# A minibinder against peptide-methionine (R)-S-oxide reductase

The surface that the binder covered was a patchwork of strands and loops, with neighboring arginines in one region, a pocket lined by aromatic residues in another, and adjacent phenylalanines in a third. It belonged to our target, peptide-methionine (R)-S-oxide reductase, and the binder was a helical protein of 69 residues. All structures and binding outcomes here were computed, and none was measured.

Target sequence: MLARRTLLGAGLGAALVAVPMSARAGTTSSEADLEARVGEVRYSEAEWRSKLTPEQYEVLRRAATERRWTSALNYEKREGTFKCGGCGSPLFNSSAKYESGSGWPSFWQPLPGAVTEVTDRDFFMVRTEIRCAKCHGHLGHVFDDGPAPTGLRYCMNGVALAFEPKDGTAA

Starting binder: QLNVSDLMSDDDFAIFGIEDAASEEKLLAYVAKFESEEAARAEIREWAPGDEDKVEAVMRLYRNYRARQ

Here is the predicted structure of the unmutated complex.
């Protein structure tokens, strides 16, 4: 489940004693399990901090939400691919982008297999968080107030995305 | 109509990241039910143990909501 407390936070949410690491075969076994997922993008949080801008880090790794109408990607209308700003994985085709009026880049469908869904429980609501399937970075949430054909709105933080135009010309 | 964004600082808004009208309505309804600051604080701490930044963000929203009532 995961996301914000990736390493040790498997706890039950109660203020309990630390998990006894010495009883668990230790870090070597855990690292071997992580490495068995060859081909998935993984960095330590320190490595992520060196690779990402502070704003990207807060969104992709700490699940912050950027302010409405601050991303230039709200206004991006060229043909191309929206990629994960953390790992470069293709996430959305421009053909699925639409103007939702929400103030965040919005899409009605991701590329196949590009994202994962995680239940995001808060004290006043339950939402469906959307993460990059390769690096598990936080992208945003999906809602059911979107347009045909899916009826879905993938509401994405523009700071978590990077746009690549189809013709390869830098804009 | 009272919107959450009218009651929150930019920094606090980033903590909640309200992205749809239904979530905004739910947060306002949630805050509106509390009869005292003490009751609100106790419940939020139970839900978010150890996250005092979120507790205080909710408390700022609660106070701003009450000031408008």

At the outset, the binder's helix 1 lay against target Arg67 and Arg68. The following loop placed binder Glu19 in the pocket formed by target Trp104, His141, Phe143 and Cys155, while side chains from several helices gathered around target Phe123 and Phe124. Each step made replacements in the template, meaning the best binder so far, and was compared with it.

## Around the binder's contact face

The first step combined A14E and V58E, and came out far behind in the prediction. Binder Ala14 had grazed target Thr65, and Val58, on helix 4, had rested against target Phe123. The variant could not be placed reliably. A charge beside that nonpolar ring was a plausible cost, although either replacement could have been responsible.

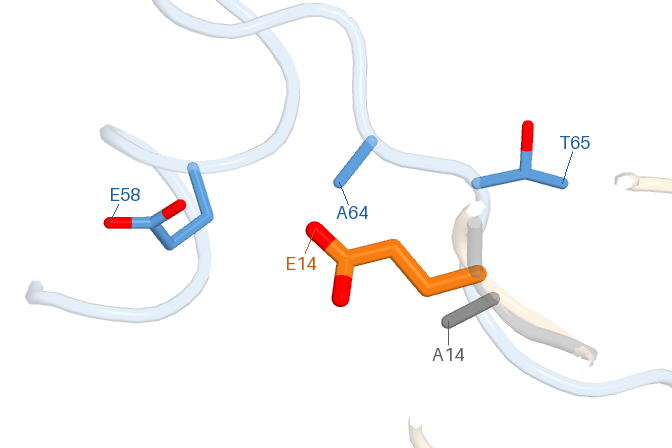
A14E overlaid on the earlier pose near target Glu58, Ala64 and Thr65, with the old side chain gray, the new one orange and target residues blue. Dashes in these pictures mark polar contacts in a single prediction; the discussion ignores those that don't recur across predictions.

F16I with E19G was disfavored by the calculation. Binder Phe16 had leaned on target Phe123, while Glu19 had filled the pocket, making a salt bridge to target Arg127 and a hydrogen bond to His141. No dependable pose emerged. Glycine presumably left the pocket empty, but its effect was not separated from the isoleucine's.

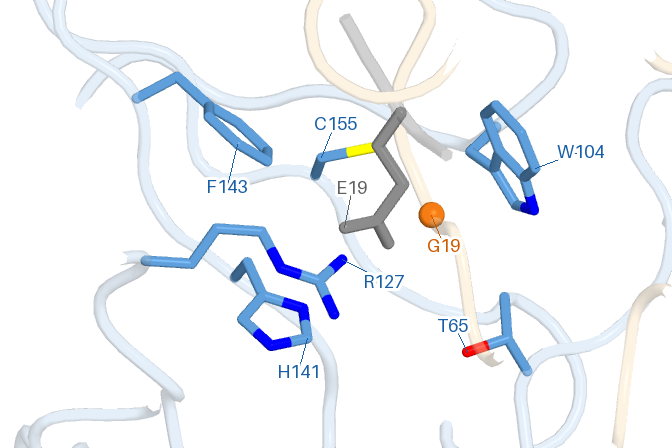
E19G among target Trp104, Arg127, His141, Phe143 and Cys155.

Y30W and W47E together came out about level in the prediction, so the template stayed. On helix 2, tryptophan covered target Phe123 and Phe124 as tyrosine had. On helix 3, Glu47 kept the contact with target Phe123 but gave up Asp122. Binder Ala48 now met Phe123 too, perhaps offsetting the missing ring.

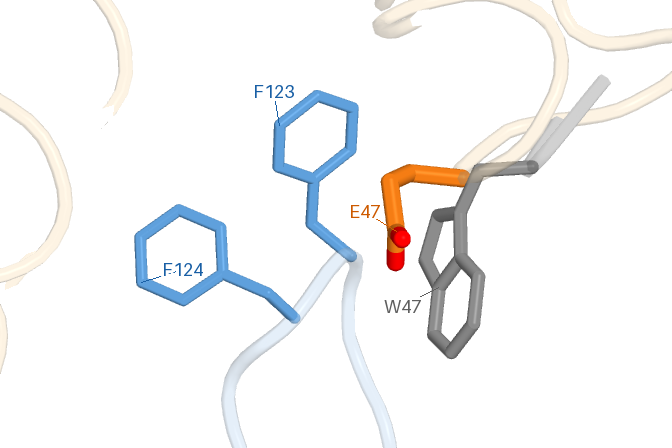
W47E beside target Phe123 and Phe124, with the old binder overlaid on the new pose.

## Helix 1 and the pocket loop

F13L was computed to be favorable and entered the template. Binder Phe13 had pressed against target Arg68 and Trp104, whereas leucine only brushed Arg68. Binder Asp10 gained a salt bridge to that arginine, and binder Lys54 lost one to target Asp122. The smaller side chain may have given Arg68 room to pair with the aspartate.

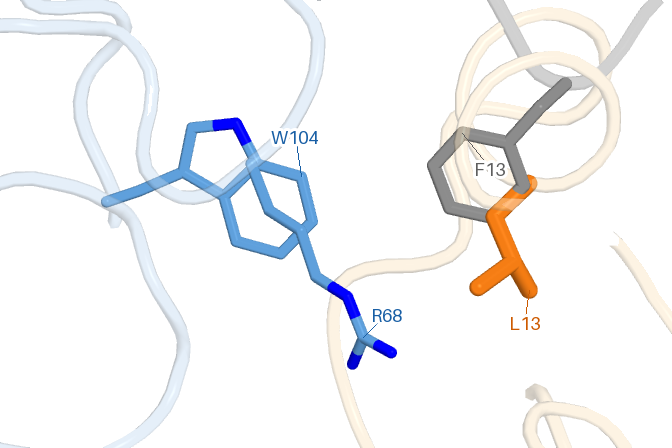
F13L next to target Arg68 and Trp104.

On this template, D11M came out behind in the prediction. Binder Asp11 had formed a salt bridge with target Arg67, but methionine found no lasting partner. The binder shifted, and its Asp10 lost the bridge to target Arg68. New salt bridges elsewhere apparently did not make up for those on helix 1.

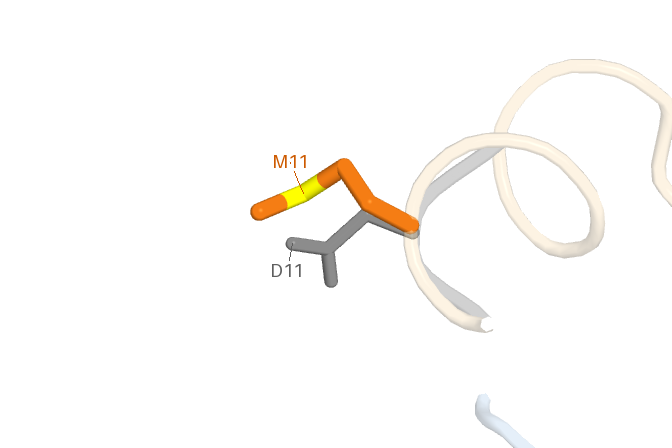
D11M, with the old binder overlaid on the new pose and no target residue near enough to draw.

The calculation strongly disfavored L13K with G17T. Binder Leu13 had lightly touched target Arg68, and the backbone of binder Gly17 had hydrogen-bonded to target Arg127. With no trustworthy pose for the variant, the cause remained open: lysine might have repelled the arginine, or branched threonine might have strained a turn that suited glycine.

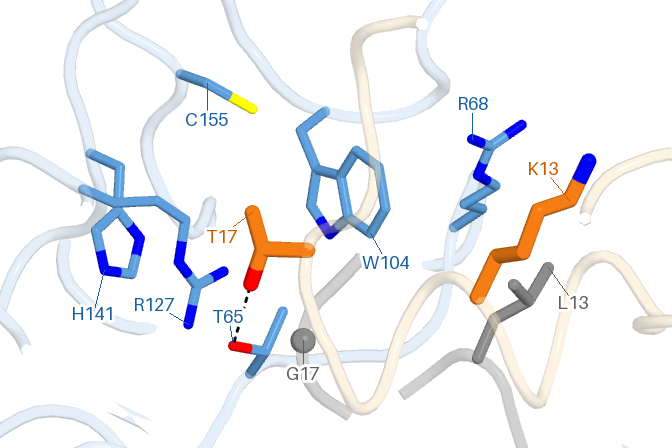
G17T and L13K with target Thr65, Arg68, Trp104 and Arg127.

A14R was computed to be unfavorable. Binder Ala14 had skimmed target Thr65, Glu66 and Arg67, and arginine retained only a faint contact with Thr65. The pose moved, and binder Asp10 lost its bridge to target Arg68. A long, positive side chain seemed poorly suited to a spot so close to that target loop.

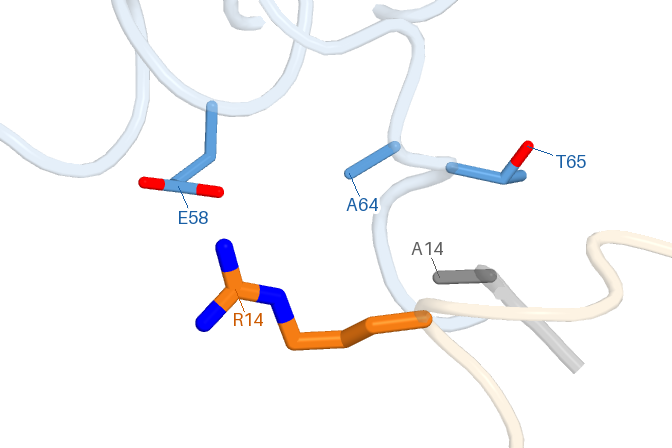
A14R near target Glu58, Ala64 and Thr65, with the old binder overlaid on the new pose.

In the loop, E19H fell behind the template in the prediction. Histidine still lay against target Trp104, Phe143 and Cys155 and kept the backbone hydrogen bond to Arg153. However, the pose shifted, and glutamate's bonds to target His141 and Arg127 disappeared, along with its Thr65 contact. This suggested that the pocket needed well-placed polar atoms as well as bulk.

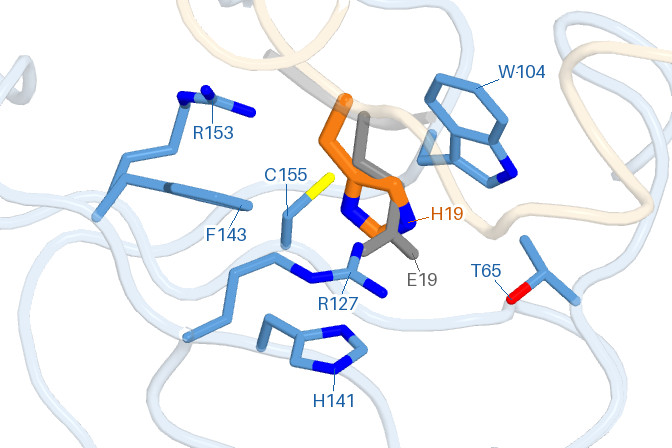
E19H surrounded by target Trp104, Arg127, His141, Phe143 and Arg153.

## The margins and the arginine patch

S5E was computed to be roughly neutral and was not kept. Binder Ser5, in the loop before helix 1, had scarcely reached target Arg68, and glutamate formed a salt bridge with it in a shifted pose. Such pairs can contribute little, since both charges must shed some water to meet.

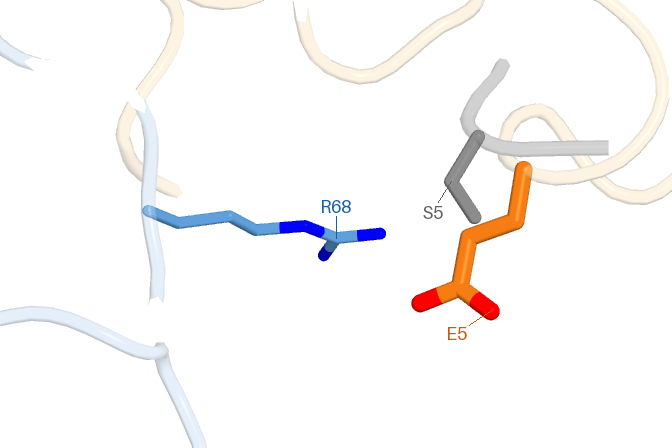
S5E beside target Arg68.

The calculation showed no real preference for K26L with E43I, leaving the template unchanged. On helix 2, Lys26 had made glancing contact with target Phe124 and Met125, and leucine settled against Phe124 as the pose moved. Binder position 43, on helix 3, had no consistent target partner before or after. The added nonpolar contact brought no evident net benefit.

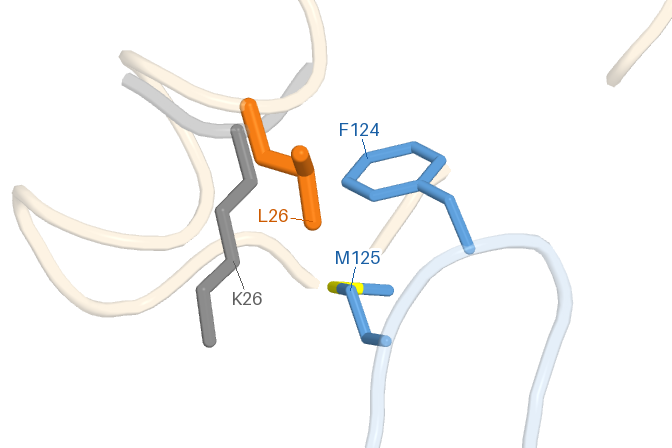
K26L beside target Phe124 and Met125.

L13P came out behind in the prediction. Proline sat more closely against target Arg68 than leucine had, but the binder shifted, and its Asp10 and Asp11 lost their salt bridges to target Arg68 and Arg67, respectively. Proline lacks a backbone amide hydrogen and may have distorted the helix that presented those aspartates.

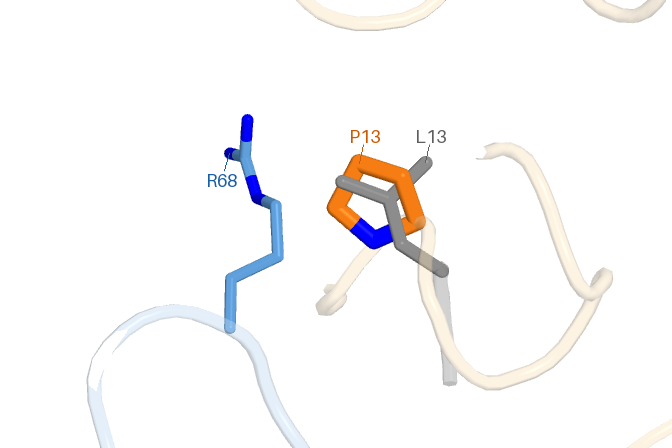
L13P next to target Arg68.

## The pocket and the phenylalanine patch

E19Q with W47E was favored by the calculation, and both replacements joined the template. Binder Gln19 lost the salt bridge to target Arg127 but preserved the pocket packing and the hydrogen bonds to target His141 and Arg153. Binder Glu47 touched target Phe123 without tryptophan's contact to Asp122. In the shifted pose, binder Phe16 and Ile18 reached target Met125, and binder Lys54 regained its bridge to Asp122. The pocket evidently did not require a charge, although neither replacement could take sole credit.

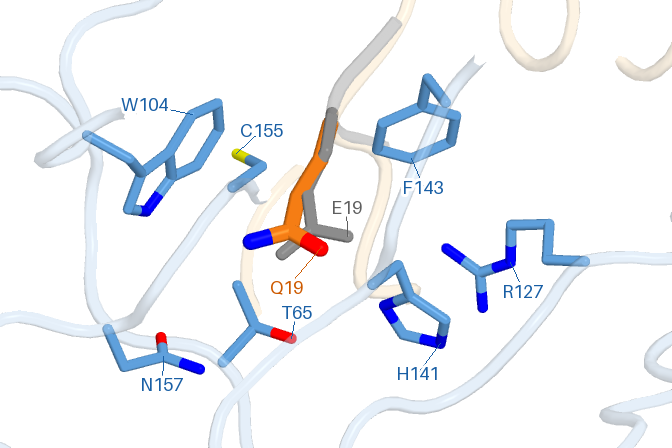
E19Q among target Thr65, Trp104, Arg127, His141, Phe143 and Cys155.

Next came D20P, which was computed to be highly unfavorable. Binder Asp20 had rested on target Phe143, directly after the residue that entered the pocket. The variant had no reliable placement to inspect, but proline's rigid backbone may have prevented the loop from taking the necessary shape.

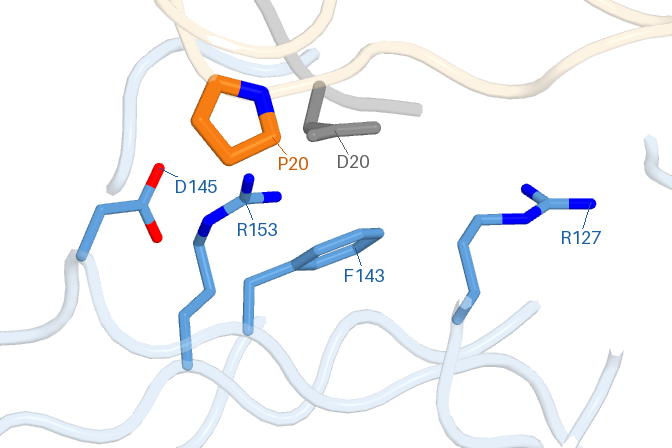
D20P near target Arg127, Phe143, Asp145 and Arg153.

I44V with K54E finished about even in the prediction and was set aside. Shortening binder Ile44 loosened its contact with target Phe123. On helix 4, Glu54 still lay against that ring, but put a negative charge near target Asp122 where lysine had made a salt bridge. The contacts did not explain this tolerance, though it suggested that the bridge was dispensable.

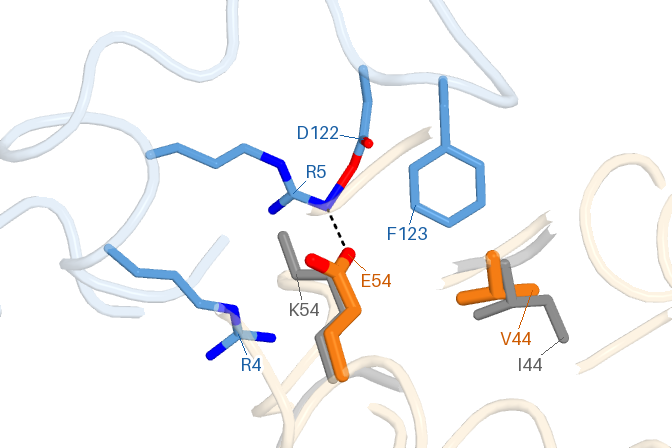
K54E and I44V near target Asp122 and Phe123, with the old binder overlaid on the new pose.

F16L with A48Y came out far ahead in the prediction and became the template. Binder Phe16 had contacted target Phe123 and Met125, whereas leucine merely grazed Arg127. In the loop after helix 3, Ala48 had touched only target Phe123; tyrosine lay against both Phe123 and Asp122 and hydrogen-bonded to the aspartate. Binder Leu13 and Ile18 also settled onto target Arg68 and Phe124, respectively, while some other contacts lapsed. A ring tipped with a hydroxyl plausibly suited this mixed aromatic and acidic surface, but the step did not isolate its contribution.

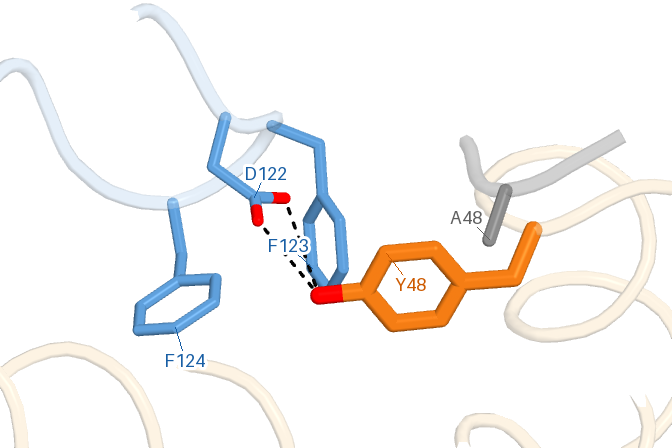
A48Y beside target Asp122, Phe123 and Phe124.

## Polar contacts and their aromatic neighbors

G17Y with Q19M was heavily disfavored by the calculation. Binder Tyr17 kept the backbone bond to target Arg127, added contacts with target Ala64 and Thr65, and hydrogen-bonded to the backbone of target Ala63. Binder Met19 filled the pocket as glutamine had, but lost the hydrogen bond to target His141. That loss, strain from replacing glycine, or both may have outweighed the new contacts.

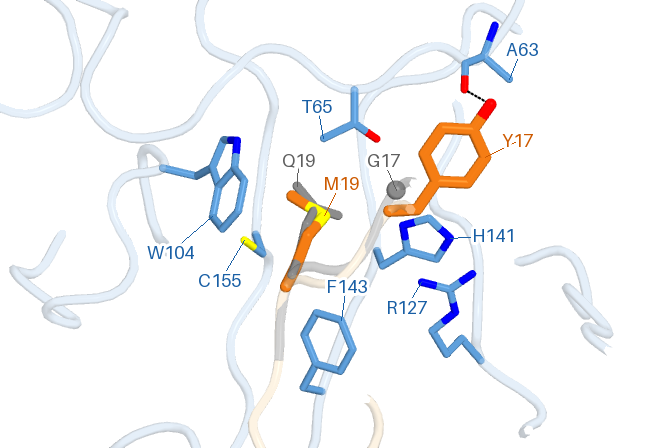
Q19M and G17Y with target Ala63, Thr65, Trp104, Arg127 and His141.

With L13W, the design came out behind in the prediction. Leucine had lain against target Arg68, and tryptophan reached Trp104 as well, but binder Gln19 lost its backbone hydrogen bond to target Arg153. The large ring may have nudged the pocket loop. Like the original phenylalanine, it touched more of the target than leucine and ranked lower.

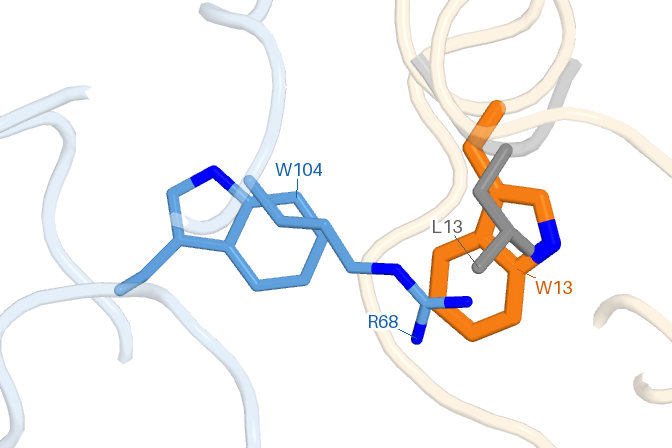
L13W next to target Arg68 and Trp104.

S23D with Y48F was computed to be unfavorable. Binder Phe48 stayed on target Phe123 but, lacking the hydroxyl, lost both the hydrogen bond and the packing with Asp122. On helix 2, Ser23 had brushed target Phe124, Met125 and Arg127, and aspartate rested on Met125. Binder Asp20 gained a salt bridge to target Arg153 while approaching the like-charged Asp145. The missing hydroxyl was a plausible cause, though the added acid could also have contributed.

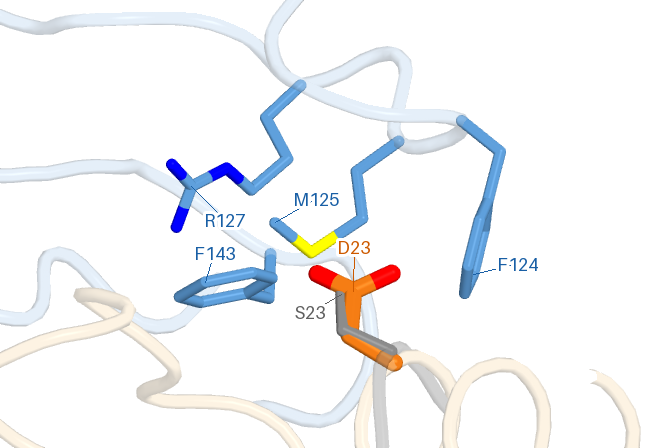
S23D near target Phe124, Met125, Arg127 and Phe143.

## What the target asked of a binder

The best design in the series carried F13L, F16L, E19Q, W47E and A48Y. It came out far ahead of the start in the prediction, with a confidently modelled interface.

Final binder: QLNVSDLMSDDDLAILGIQDAASEEKLLAYVAKFESEEAARAEIREEYPGDEDKVEAVMRLYRNYRARQ

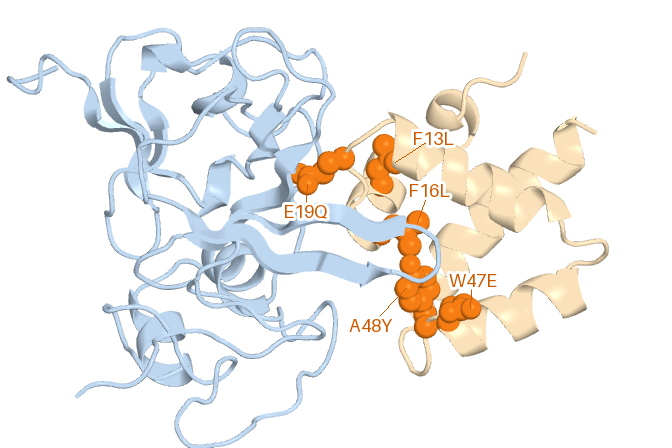
The whole final complex, with the target pale blue, the binder pale orange and side chains that differ from the start as orange spheres.

At target Arg67 and Arg68, the predictions favored acidic partners at binder positions 10 and 11, supported by a medium-sized aliphatic residue at 13. Leucine there outranked phenylalanine, tryptophan and proline, and alanine at 14 was preferred to arginine.

In the pocket, they favored a side chain at binder position 19 that could both lie against target Trp104, Phe143 and Cys155 and hydrogen-bond to His141, as glutamine and glutamate did. The preferred binder loop retained Gly17 and Asp20, although glycine was only ever replaced alongside another residue.

Around target Phe123 and Phe124, they favored nonpolar cover from binder Ile18, Leu27 and Tyr30, with Glu47 alongside. Binder Tyr48, introduced together with Leu16, offered a ring to Phe123 and a hydroxyl to target Asp122.

The predictions argued against proline at binder position 13 or 20, against losing the hydrogen bond to target His141, and, less certainly, against a charge at binder position 58. Overall, they favored keeping the polar contacts of helix 1 and the pocket loop aligned over simply touching more of the target.